The target, the Fe-S protein assembly co-chaperone HscB from a Rickettsiales bacterium: MSLEKICWNCKTSVNSSSFFCNKCGKIQKPFEINAFEIFDIKKEFLIDSCQLEEKYLKLQVKLHPDKFVNTTEEEKKFSNHHSSKVNESYKELTNNVSRAKILLKLNGYISDMESKTFGDESMLEEIMELQNLCMLAETDESKKKANSDIQKVIKSTLDELNTSFKKKLWDDMYKFNIKLSYLEKMKKNLN

The starting design, a 91-residue minibinder: MEREIEVFIIPIKETKYVIISIKFQLDDGSKIKLIQAIFRVDENGNLKIIKVRVLVKDKKTGEILSRRKVNGEELKILEEVIKKVEKKLKQ

The two are predicted to dock like this:
């Protein structure tokens, strides 16, 4: 069984994660690839954002429409598809909530209804208390304090997400990711 | 009397939850009242109450003056918001 693909132009074996044939240089047909594989980075919750950005910019240059002016219409379609996928994947990995969702999916986590009450009341009460903090902040000083307090909770929630990921505690990771998504909304509303 | 309303719709697995928070000023602006409620969305799109509470805070000192259950007037206000949320959920 091969995890490689065949170049449509020169028929050489191509790494399954490569957008370009390493022998003839031709852009490859659309293929299945996850965001972490696109940028050749480890499948971890905590990532090096500088490394990710550097790899993104390099791919963006290679996939820029200017590189395909004198190519076939099919090749232009391949580059547009890949460029769109690269941009979408970059956005997903730079966002903590979407990055956690990708990792959950890659580890086979499927939210289901086996547990009718999935511990939701405790998390919902916590979200309500944090929203309380934001809504009761009236002055510029109290809003600044609330923003600082929300940021501290975001930081601790990110630590819990990373810990849950490393321990393969997918239900906890899923729960903390929901909490994080609403913390980010609260922070946005304060500004 | 002006109101600030925040509604969070929180999908968890196949169940949706809603948090409604309603803030208004009391007594010439010296106090803040916050009505908060958590709901589960049933299969018909109706909100089923999980928790409801009222907080009253002194605006200047930050002291919580009251932490209690809703009264009849506050329930009517909450029911107005519930109806609007249910309408949107059923669209």
């Amino acid at each position: 069984m091969s995890l490689e693909k065949i170049c449509w132009n020169c028929k050489t074996s191509v790494n399954s994660s490569s957008f370009f044939c390493n022998k003839c240089g031709k852009i490859q047909k659309p293929f299945e690839i996850n965001a972490f594989e696109i940028f050749d980075i480890k499948k971890e919750f905590l990532i090096d954002s500088c490394q990710l950005e550097e790899k993104y910019l390099k791919l963006q240059v290679k996939l820029h429409p200017d590189k395909f002016v004198n190519t076939t219409e099919e090749e232009k379609k391949f580059s547009n598809h890949h460029s769109s996928k690269v941009n979408e994947s970059y956005k997903e990995l730079t966002n903590n909530v979407s990055r956690a969702k990708i990792l959950l999916k890659l580890n086979g986590y499927i939210s289901d209804m086996e547990s009718k009450t999935f511990g939701d009341e405790s998390m919902l009460e916590e979200i309500m208390e944090l929203q309380n903090l934001c809504m009761l902040a009236e002055t510029d000083e109290s809003k600044k304090k609330a923003n600082s307090d929300i940021q501290k909770v975001i930081k601790s929630t990110l630590d819990e997400l990373n810990t849950s990921f490393k321990k393969k505690l997918w239900d906890d990771m899923y729960k903390f990711n929901i909490k994080l998504s609403y913390l980010e909304k609260m922070k946005k509303n304060l500004n | 009397m002006e109101r600030e309303i925040e509604v969070f719709i929180i999908p968890i697995k196949e169940t949706k939850y809603v948090i409604i928070s309603i803030k208004f000023q009391l007594d010439d602006g010296s106090k803040i009242k916050l009505i908060q409620a958590i709901f589960r969305v049933d299969e018909n799109g109706n909100l089923k109450i999980i928790k409801v509470r009222v907080l009253v805070k002194d605006k200047k000192t930050g002291e919580i003056l009251s932490r209690r259950k809703v009264n009849g007037e506050e329930l009517k206000i909450l029911e107005e918001v519930i109806k609007k949320v249910e309408k949107k959920l059923k669209q």

The site was mostly helical, and the binder laid a β-sheet across it. On the target, Leu124, Ile127, Met128, Met135 and Leu136 formed a hydrophobic strip bordered by Glu121, Glu125, Glu129, Gln131, Asn132 and Glu138. Target Tyr174, Ile178 and Tyr182 lay along the binder's first strand and the following loop. Throughout, residues numbered above 100 belong to the target and the rest to the binder. All structures and binding effects here were computed, and none was measured.

The first mutant was R53Q. Arg53, on strand 4, had packed against Met128 and formed a salt bridge with Glu129. With this mutation, binding was likely to be better. Gln53 kept the Met128 contact and hydrogen-bonded to Glu129, while Ile19 lost touch with Leu124. A shorter, neutral side chain may have served because exposed salt bridges often gain little once the cost of shedding water and fixing a flexible arginine is paid. This mutant became the running best.

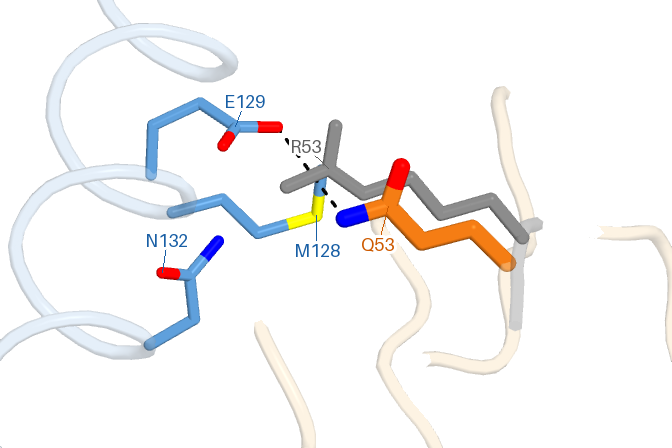
R53Q beside target Met128, Glu129 and Asn132, with the old side chain gray, the new one orange and target residues blue. In every panel, a dashed line is a polar contact in that particular model; the text counts only contacts that most of the models share.

Next came K13G/L55T. Lys13, in the loop after strand 1, had packed on Phe118 and Tyr174, paired with Asp171 and made a backbone hydrogen bond to Tyr174. Leu55, on strand 4, had rested on Asn132. The pair was predicted to make the binder bind better. Gly13 only grazed the target, whereas Thr55 hydrogen-bonded to Asn132 and packed on Leu136. Threonine suits a strand, and its hydroxyl and methyl groups matched this polar and nonpolar pair of neighbors; glycine may have relaxed the loop. Their shares could not be separated, and both were carried forward.

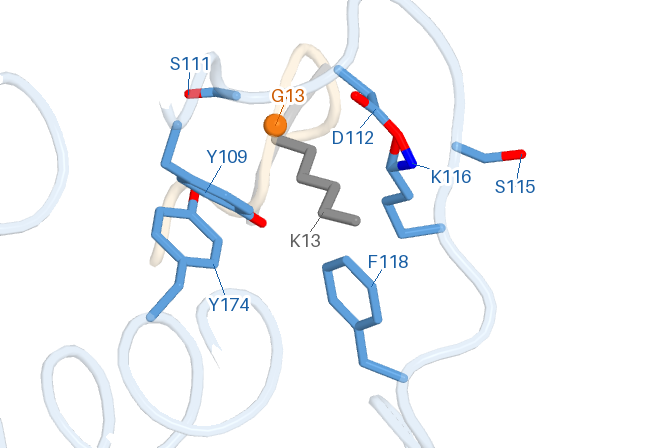
K13G with nearby target residues, including Ser111, Asp112, Phe118 and Tyr174.

In I9V/G45K, the original Ile9 had held Tyr182 through a backbone hydrogen bond, and Gly45 had no lasting target contact. Against the running best, the computed outcome was flat. Val9 kept the bond, which needs no particular side chain, and Lys45 found no partner. Neither mutation was kept.

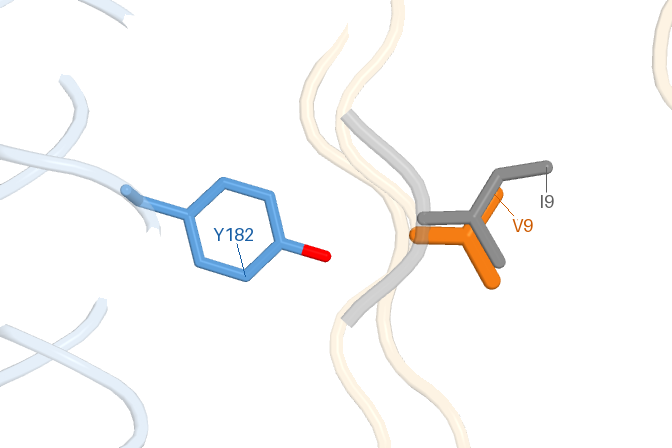
I9V next to target Tyr182.

I50G/K51Y changed neighbors on strand 4, where Ile50 had packed on Glu121 and Lys51 on Glu125 and Met128. The modelled complex seemed more loosely bound. Gly50 no longer reached the target, and Tyr51 touched only Met128. Lost packing, lost positive charge near the glutamates or glycine's poor fit to a strand could each have contributed. The running best stayed.

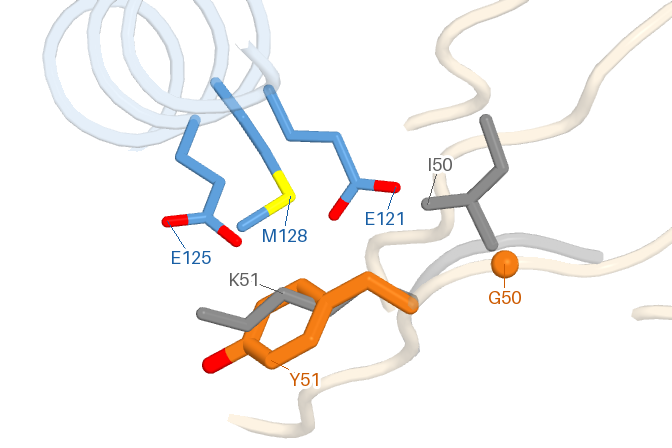
I50G/K51Y with target Glu121, Glu125 and Met128.

The binder was then altered by F8Q/E14N/K51E/Q53E. Phe8 had packed on Ile127, Gln131, Tyr182 and Met186, and Glu14 had sat near the like-charged Glu114. Lys51 had lain against Glu125 and Met128, and Gln53 against Met128 and Glu129. The predicted grip stayed about as it was. Gln8 made only faint contact, and Glu51 and Glu53 faced the negative Glu125 and Glu129. However, Asn14 hydrogen-bonded to Asp112, Met113 and Glu114, and Ile10 gained Ile127. Gains and losses may have cancelled, so the tie did not show that each mutation was harmless. None was retained.

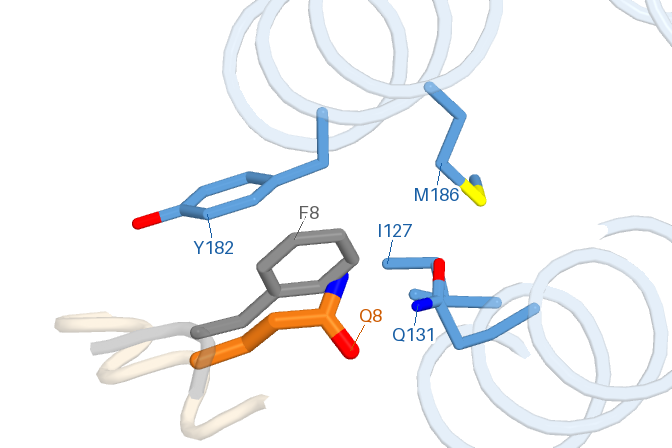
F8Q with target Ile127, Gln131, Tyr182 and Met186.

E4V/Y17K replaced Glu4, which had touched Met135, and Tyr17, which had touched Leu124. In silico, affinity was essentially unaltered. Val4 just brushed Met135, Lys17 still packed on Leu124, and Ile10 lost its own contact there. Lysine's hydrocarbon stem apparently could stand in for the ring. The pair was not adopted.

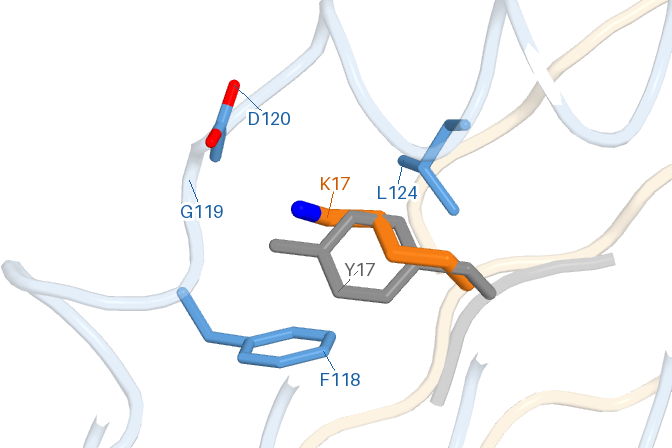
Y17K with target Phe118, Gly119, Asp120 and Leu124.

M1G/E14L/S30K/I32L followed. Met1 and Ser30 had no steady partners, Glu14 was still near Glu114, and Ile32 on strand 3 had packed on Leu136 and Glu138. With these mutations, predicted binding was better. Gly1 and Lys30 stayed off the target, Leu14 grazed Met113, and Leu32 kept the isoleucine's partners. Elsewhere, Gln25 gained a hydrogen bond and Lys59 a salt bridge to Glu138. Relief of repulsion at position 14 and better engagement of Glu138 were plausible causes, though no mutation was isolated. All four entered the running best.

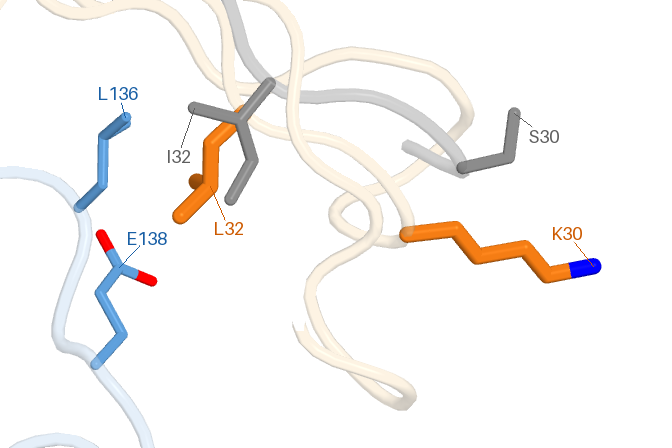
S30K/I32L with target Leu136 and Glu138.

F8K/G13E/L14D/L32I revisited several of these places. Phe8 had lain among Ile127, Gln131, Tyr182, Lys185 and Met186, and the Gly13 backbone now bonded to Tyr174. Leu14 had grazed Met113, and Leu32 had covered Leu136 and Glu138. The mutant was predicted to bind far worse. The binder shifted, leaving Lys8 on Met135 and breaking the Ile9 bond to Tyr182. Glu13 paired with Lys185, Asp14 paired with Lys101 and took over the Tyr174 bond, and Ile32 kept its contacts. Charging a largely nonpolar contact and its adjoining loop probably unseated strand 1, and the new salt bridges did not compensate. The mutant was dropped.

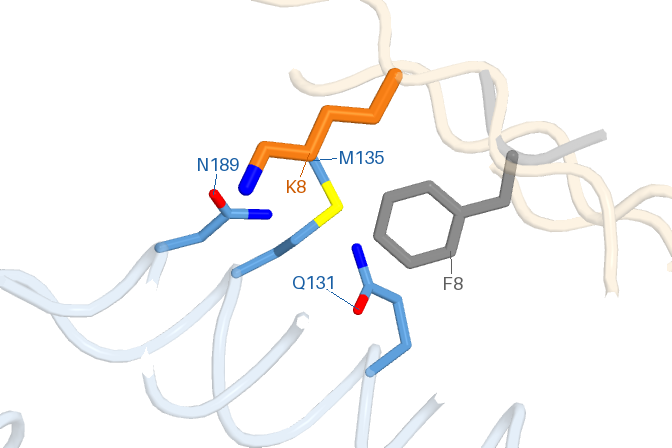
F8K, with the old binder laid onto the new pose, beside target Gln131, Met135 and Asn189.

I19M/L32T/Q36L/K51E spanned the sheet. Ile19 had packed on Leu124, Ile127 and Met128, Leu32 on Leu136 and Glu138, and Lys51 on Glu125 and Met128. Gln36 had hydrogen-bonded to Asn132 and the Met128 backbone. Compared with the running best, the computed outcome was negative. Met19 traded Leu124 for Gln131, and Thr32 bonded to Glu138 but left Leu136. Leu36 packed in place without the glutamine's hydrogen bonds, and Glu51 faced Glu125. Since K51E had also appeared in a tie, poorer coverage of the hydrophobic strip and the lost bonds were reasonable suspects. Nothing was kept.

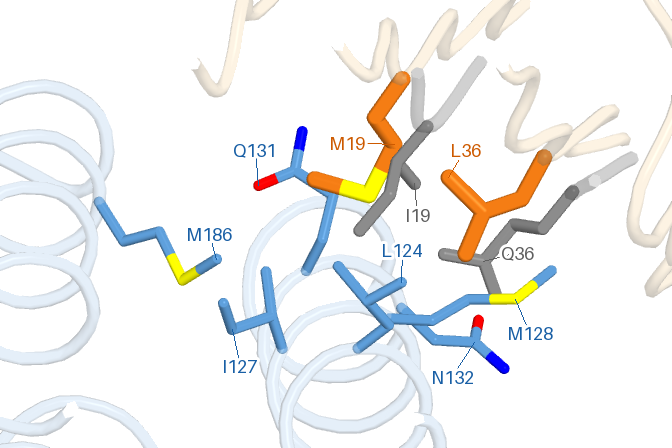
I19M/Q36L with target residues including Leu124, Ile127, Met128 and Asn132.

I9V was then tried alone, at the residue whose backbone bonded to Tyr182. The modelled complex seemed just as tightly bound. The bond survived, suggesting that the methyl group lost from isoleucine mattered little. Ile9 stayed.

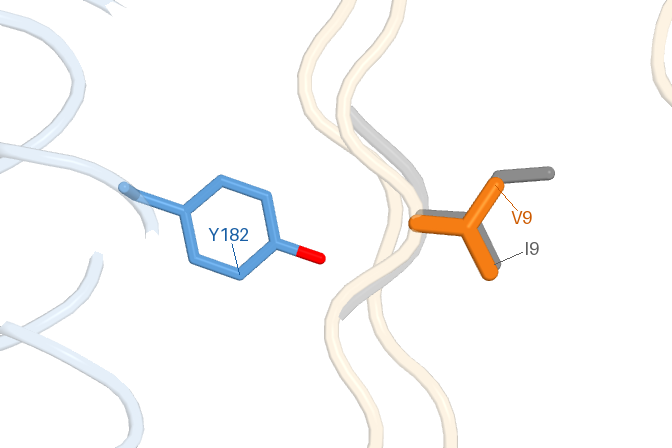
I9V on its own, beside target Tyr182.

The binder was next altered by P11V, where proline had lightly touched Tyr174, Ile178 and Tyr182. Its computed grip was about the same. Val11 brushed only Tyr174 and Ile178, so neither residue seemed to contribute much, and the proline remained.

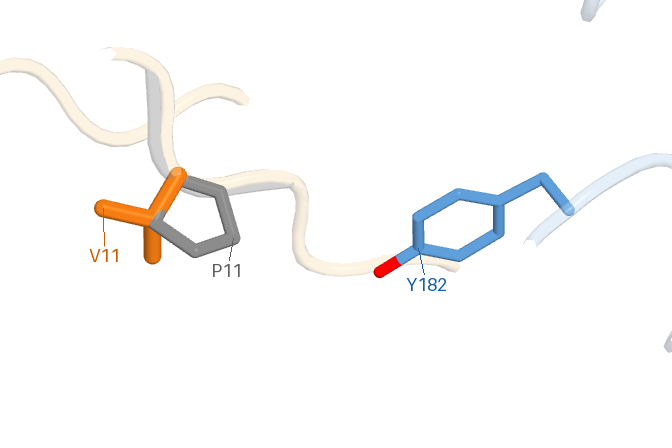
P11V near target Tyr182.

V70L changed a loop residue with no steady target contact. In silico, it left affinity about where it was. Leu70 did not engage the target either, which probably explained the result, and it was not kept.

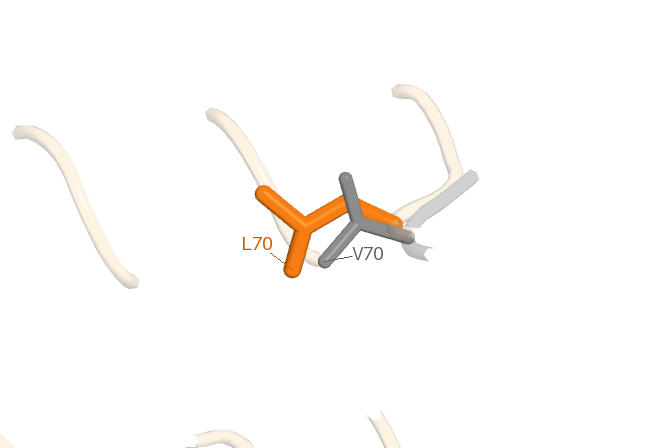
V70L, with no target residue close enough to be drawn.

G13W/Y17E replaced the glycine bonded to Tyr174 and the tyrosine resting on Leu124. With these mutations, binding was likely to be far poorer. The binder moved, Trp13 only skimmed Tyr182, and Glu17 met Thr117 and Phe118 as well as Leu124. Phe8 lost Ile127, and Ile9 lost its bond to Tyr182. The bulky tryptophan may not have fitted the loop's former position, or glutamate may have been unwelcome beside this acidic helix. Both were discarded.

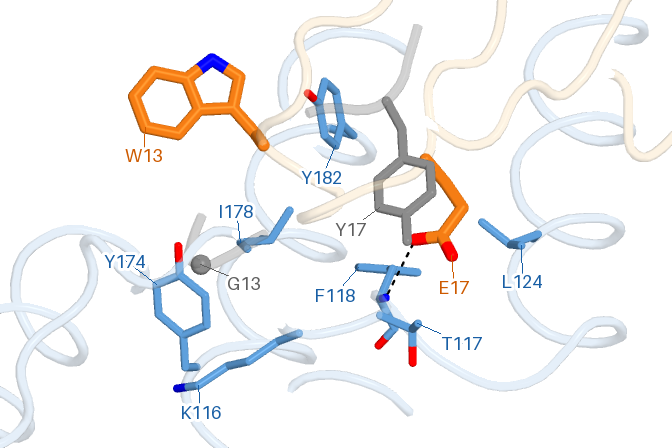
G13W/Y17E with target residues including Phe118, Leu124, Tyr174 and Tyr182.

I49V/I82V trimmed isoleucines in strand 4 and the binder's helix, neither in steady contact with the target. The mutant was predicted to bind no differently. The valines also stayed off the interface, and the fold apparently tolerated them. The running best was unchanged.

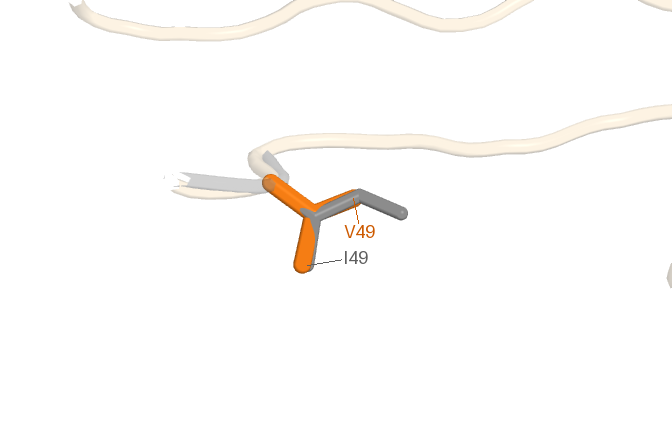
I49V, with no target residue near enough to be shown.

G13E/I19T/Q36S/T55L replaced Gly13 at Tyr174, Ile19 on the hydrophobic strip, Gln36 at Met128 and Asn132, and Thr55 at Asn132 and Leu136. The computed outcome was negative relative to the running best. The binder shifted, Glu13 again paired with Lys185, and Thr19 left the strip for Gln131 and Tyr182. Ser36 bonded only to Asn132, while Leu55 touched that residue without a hydrogen bond. Smaller polar residues probably covered the strip poorly. Every replacement of Gly13 had also coincided with a displaced binder, though always alongside other mutations. This set was not kept.

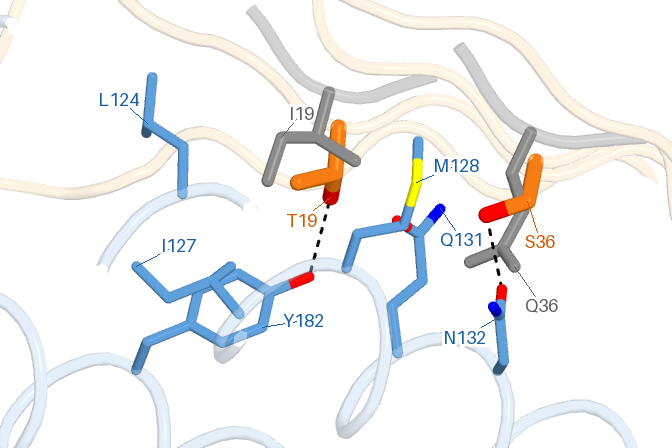
I19T/Q36S with target residues including Leu124, Met128, Gln131 and Tyr182.

I9V/I82V combined mutations at the Tyr182 backbone contact and at a helix position off the interface. The predicted complex seemed as tightly bound as before. Val9 preserved the bond and Val82 made no steady contact, consistent with their earlier behavior. Neither was adopted.

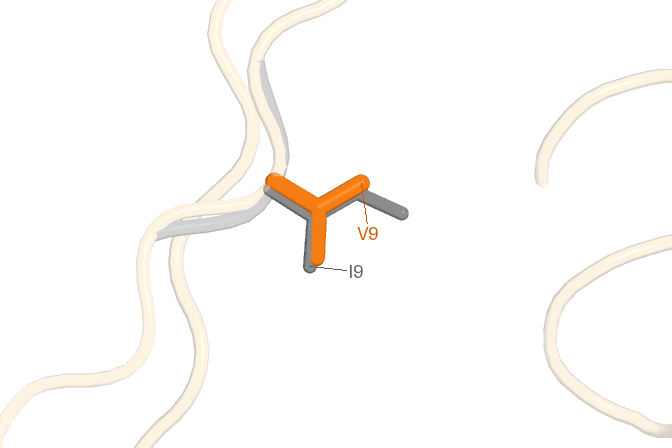
I9V, shown without target residues because none was close enough to be drawn.

The binder was then altered by F8L/I9K/L34E/Q53E. Phe8 and Ile9 had held the region around Tyr182, Leu34 had packed on Asn132, Met135 and Leu136, and Gln53 had bonded to Glu129. The predicted grip was greatly loosened. No reliable bound arrangement emerged, so new contacts could not be read. L34E was a natural suspect, since it put a charge where leucine had met nonpolar side chains, and Q53E and the loss of Phe8 had both occurred in a tie. That remained an inference, and the mutant was dropped.

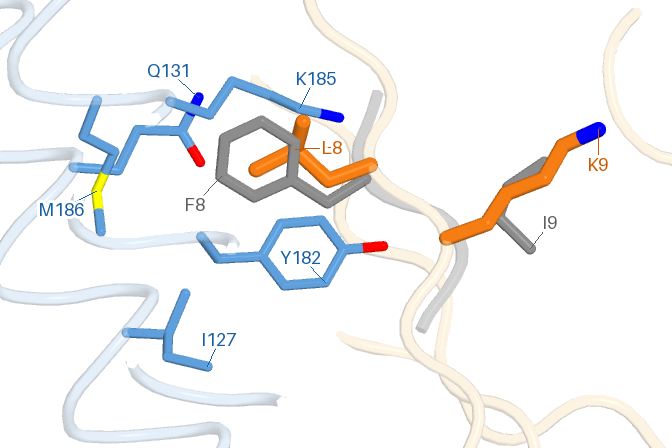
F8L/I9K, laid onto the earlier design's pose, with target Ile127, Gln131, Tyr182, Lys185 and Met186.

In I9V/I50L, the old residues had bonded to Tyr182 and packed on Glu121, respectively. In silico, affinity was about the same. Val9 kept its bond, Leu50 only brushed Glu121, and Lys51 gained a salt bridge to Glu125. Close packing on Glu121 therefore seemed dispensable, or was offset by that bridge. The running best stayed.

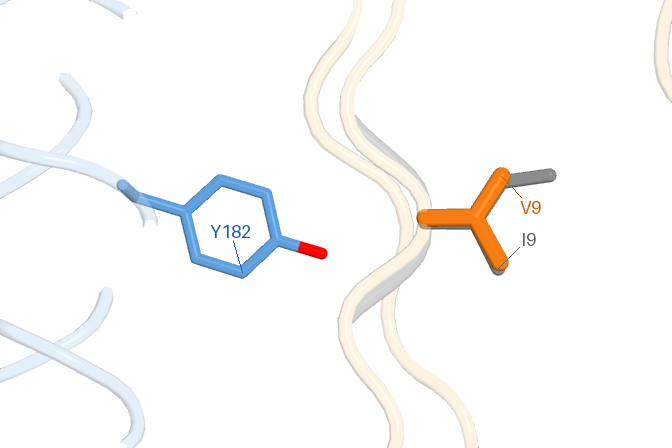
I9V from the I9V/I50L mutant, beside target Tyr182.

The best design overall carried M1G/K13G/E14L/S30K/I32L/R53Q/L55T. It was predicted to bind far better than the start, and its interface was modelled with confidence.

Its sequence: GEREIEVFIIPIGLTKYVIISIKFQLDDGKKLKLIQAIFRVDENGNLKIIKVQVTVKDKKTGEILSRRKVNGEELKILEEVIKKVEKKLKQ

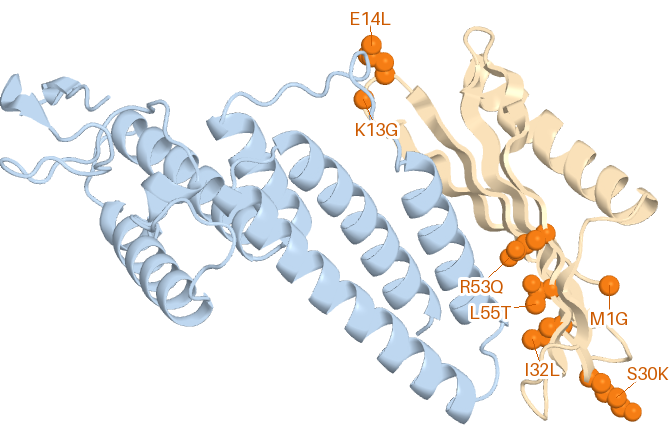
The whole final complex, with the target pale blue, the binder pale orange and side chains that differ from the start as orange spheres.

Taken together, the predictions favored a sheet that covered the target's hydrophobic strip with nonpolar side chains: Ile10, Ile19 and Ile38 around Leu124 and Met128, Leu32 and Leu34 around Met135 and Leu136, and Phe8 between Ile127 and Tyr182. Beside these, they favored neutral hydrogen-bonding residues, with Gln36 and Thr55 at Asn132 and Gln53 at Glu129, and with Lys23, Gln25 and Lys59 around Glu138. Position 9 worked through its backbone and accepted isoleucine or valine. The following loop fared best with glycine at 13 and an uncharged residue at 14.

The predictions argued against charge at positions 8 and 34, bulky or acidic residues at 13, small polar residues at 19, loss of the Gln36 hydrogen bonds, and replacing Ile50 and Lys51 with glycine and tyrosine. These warnings all came from combined mutations, so they applied more firmly to the combinations than to any single residue.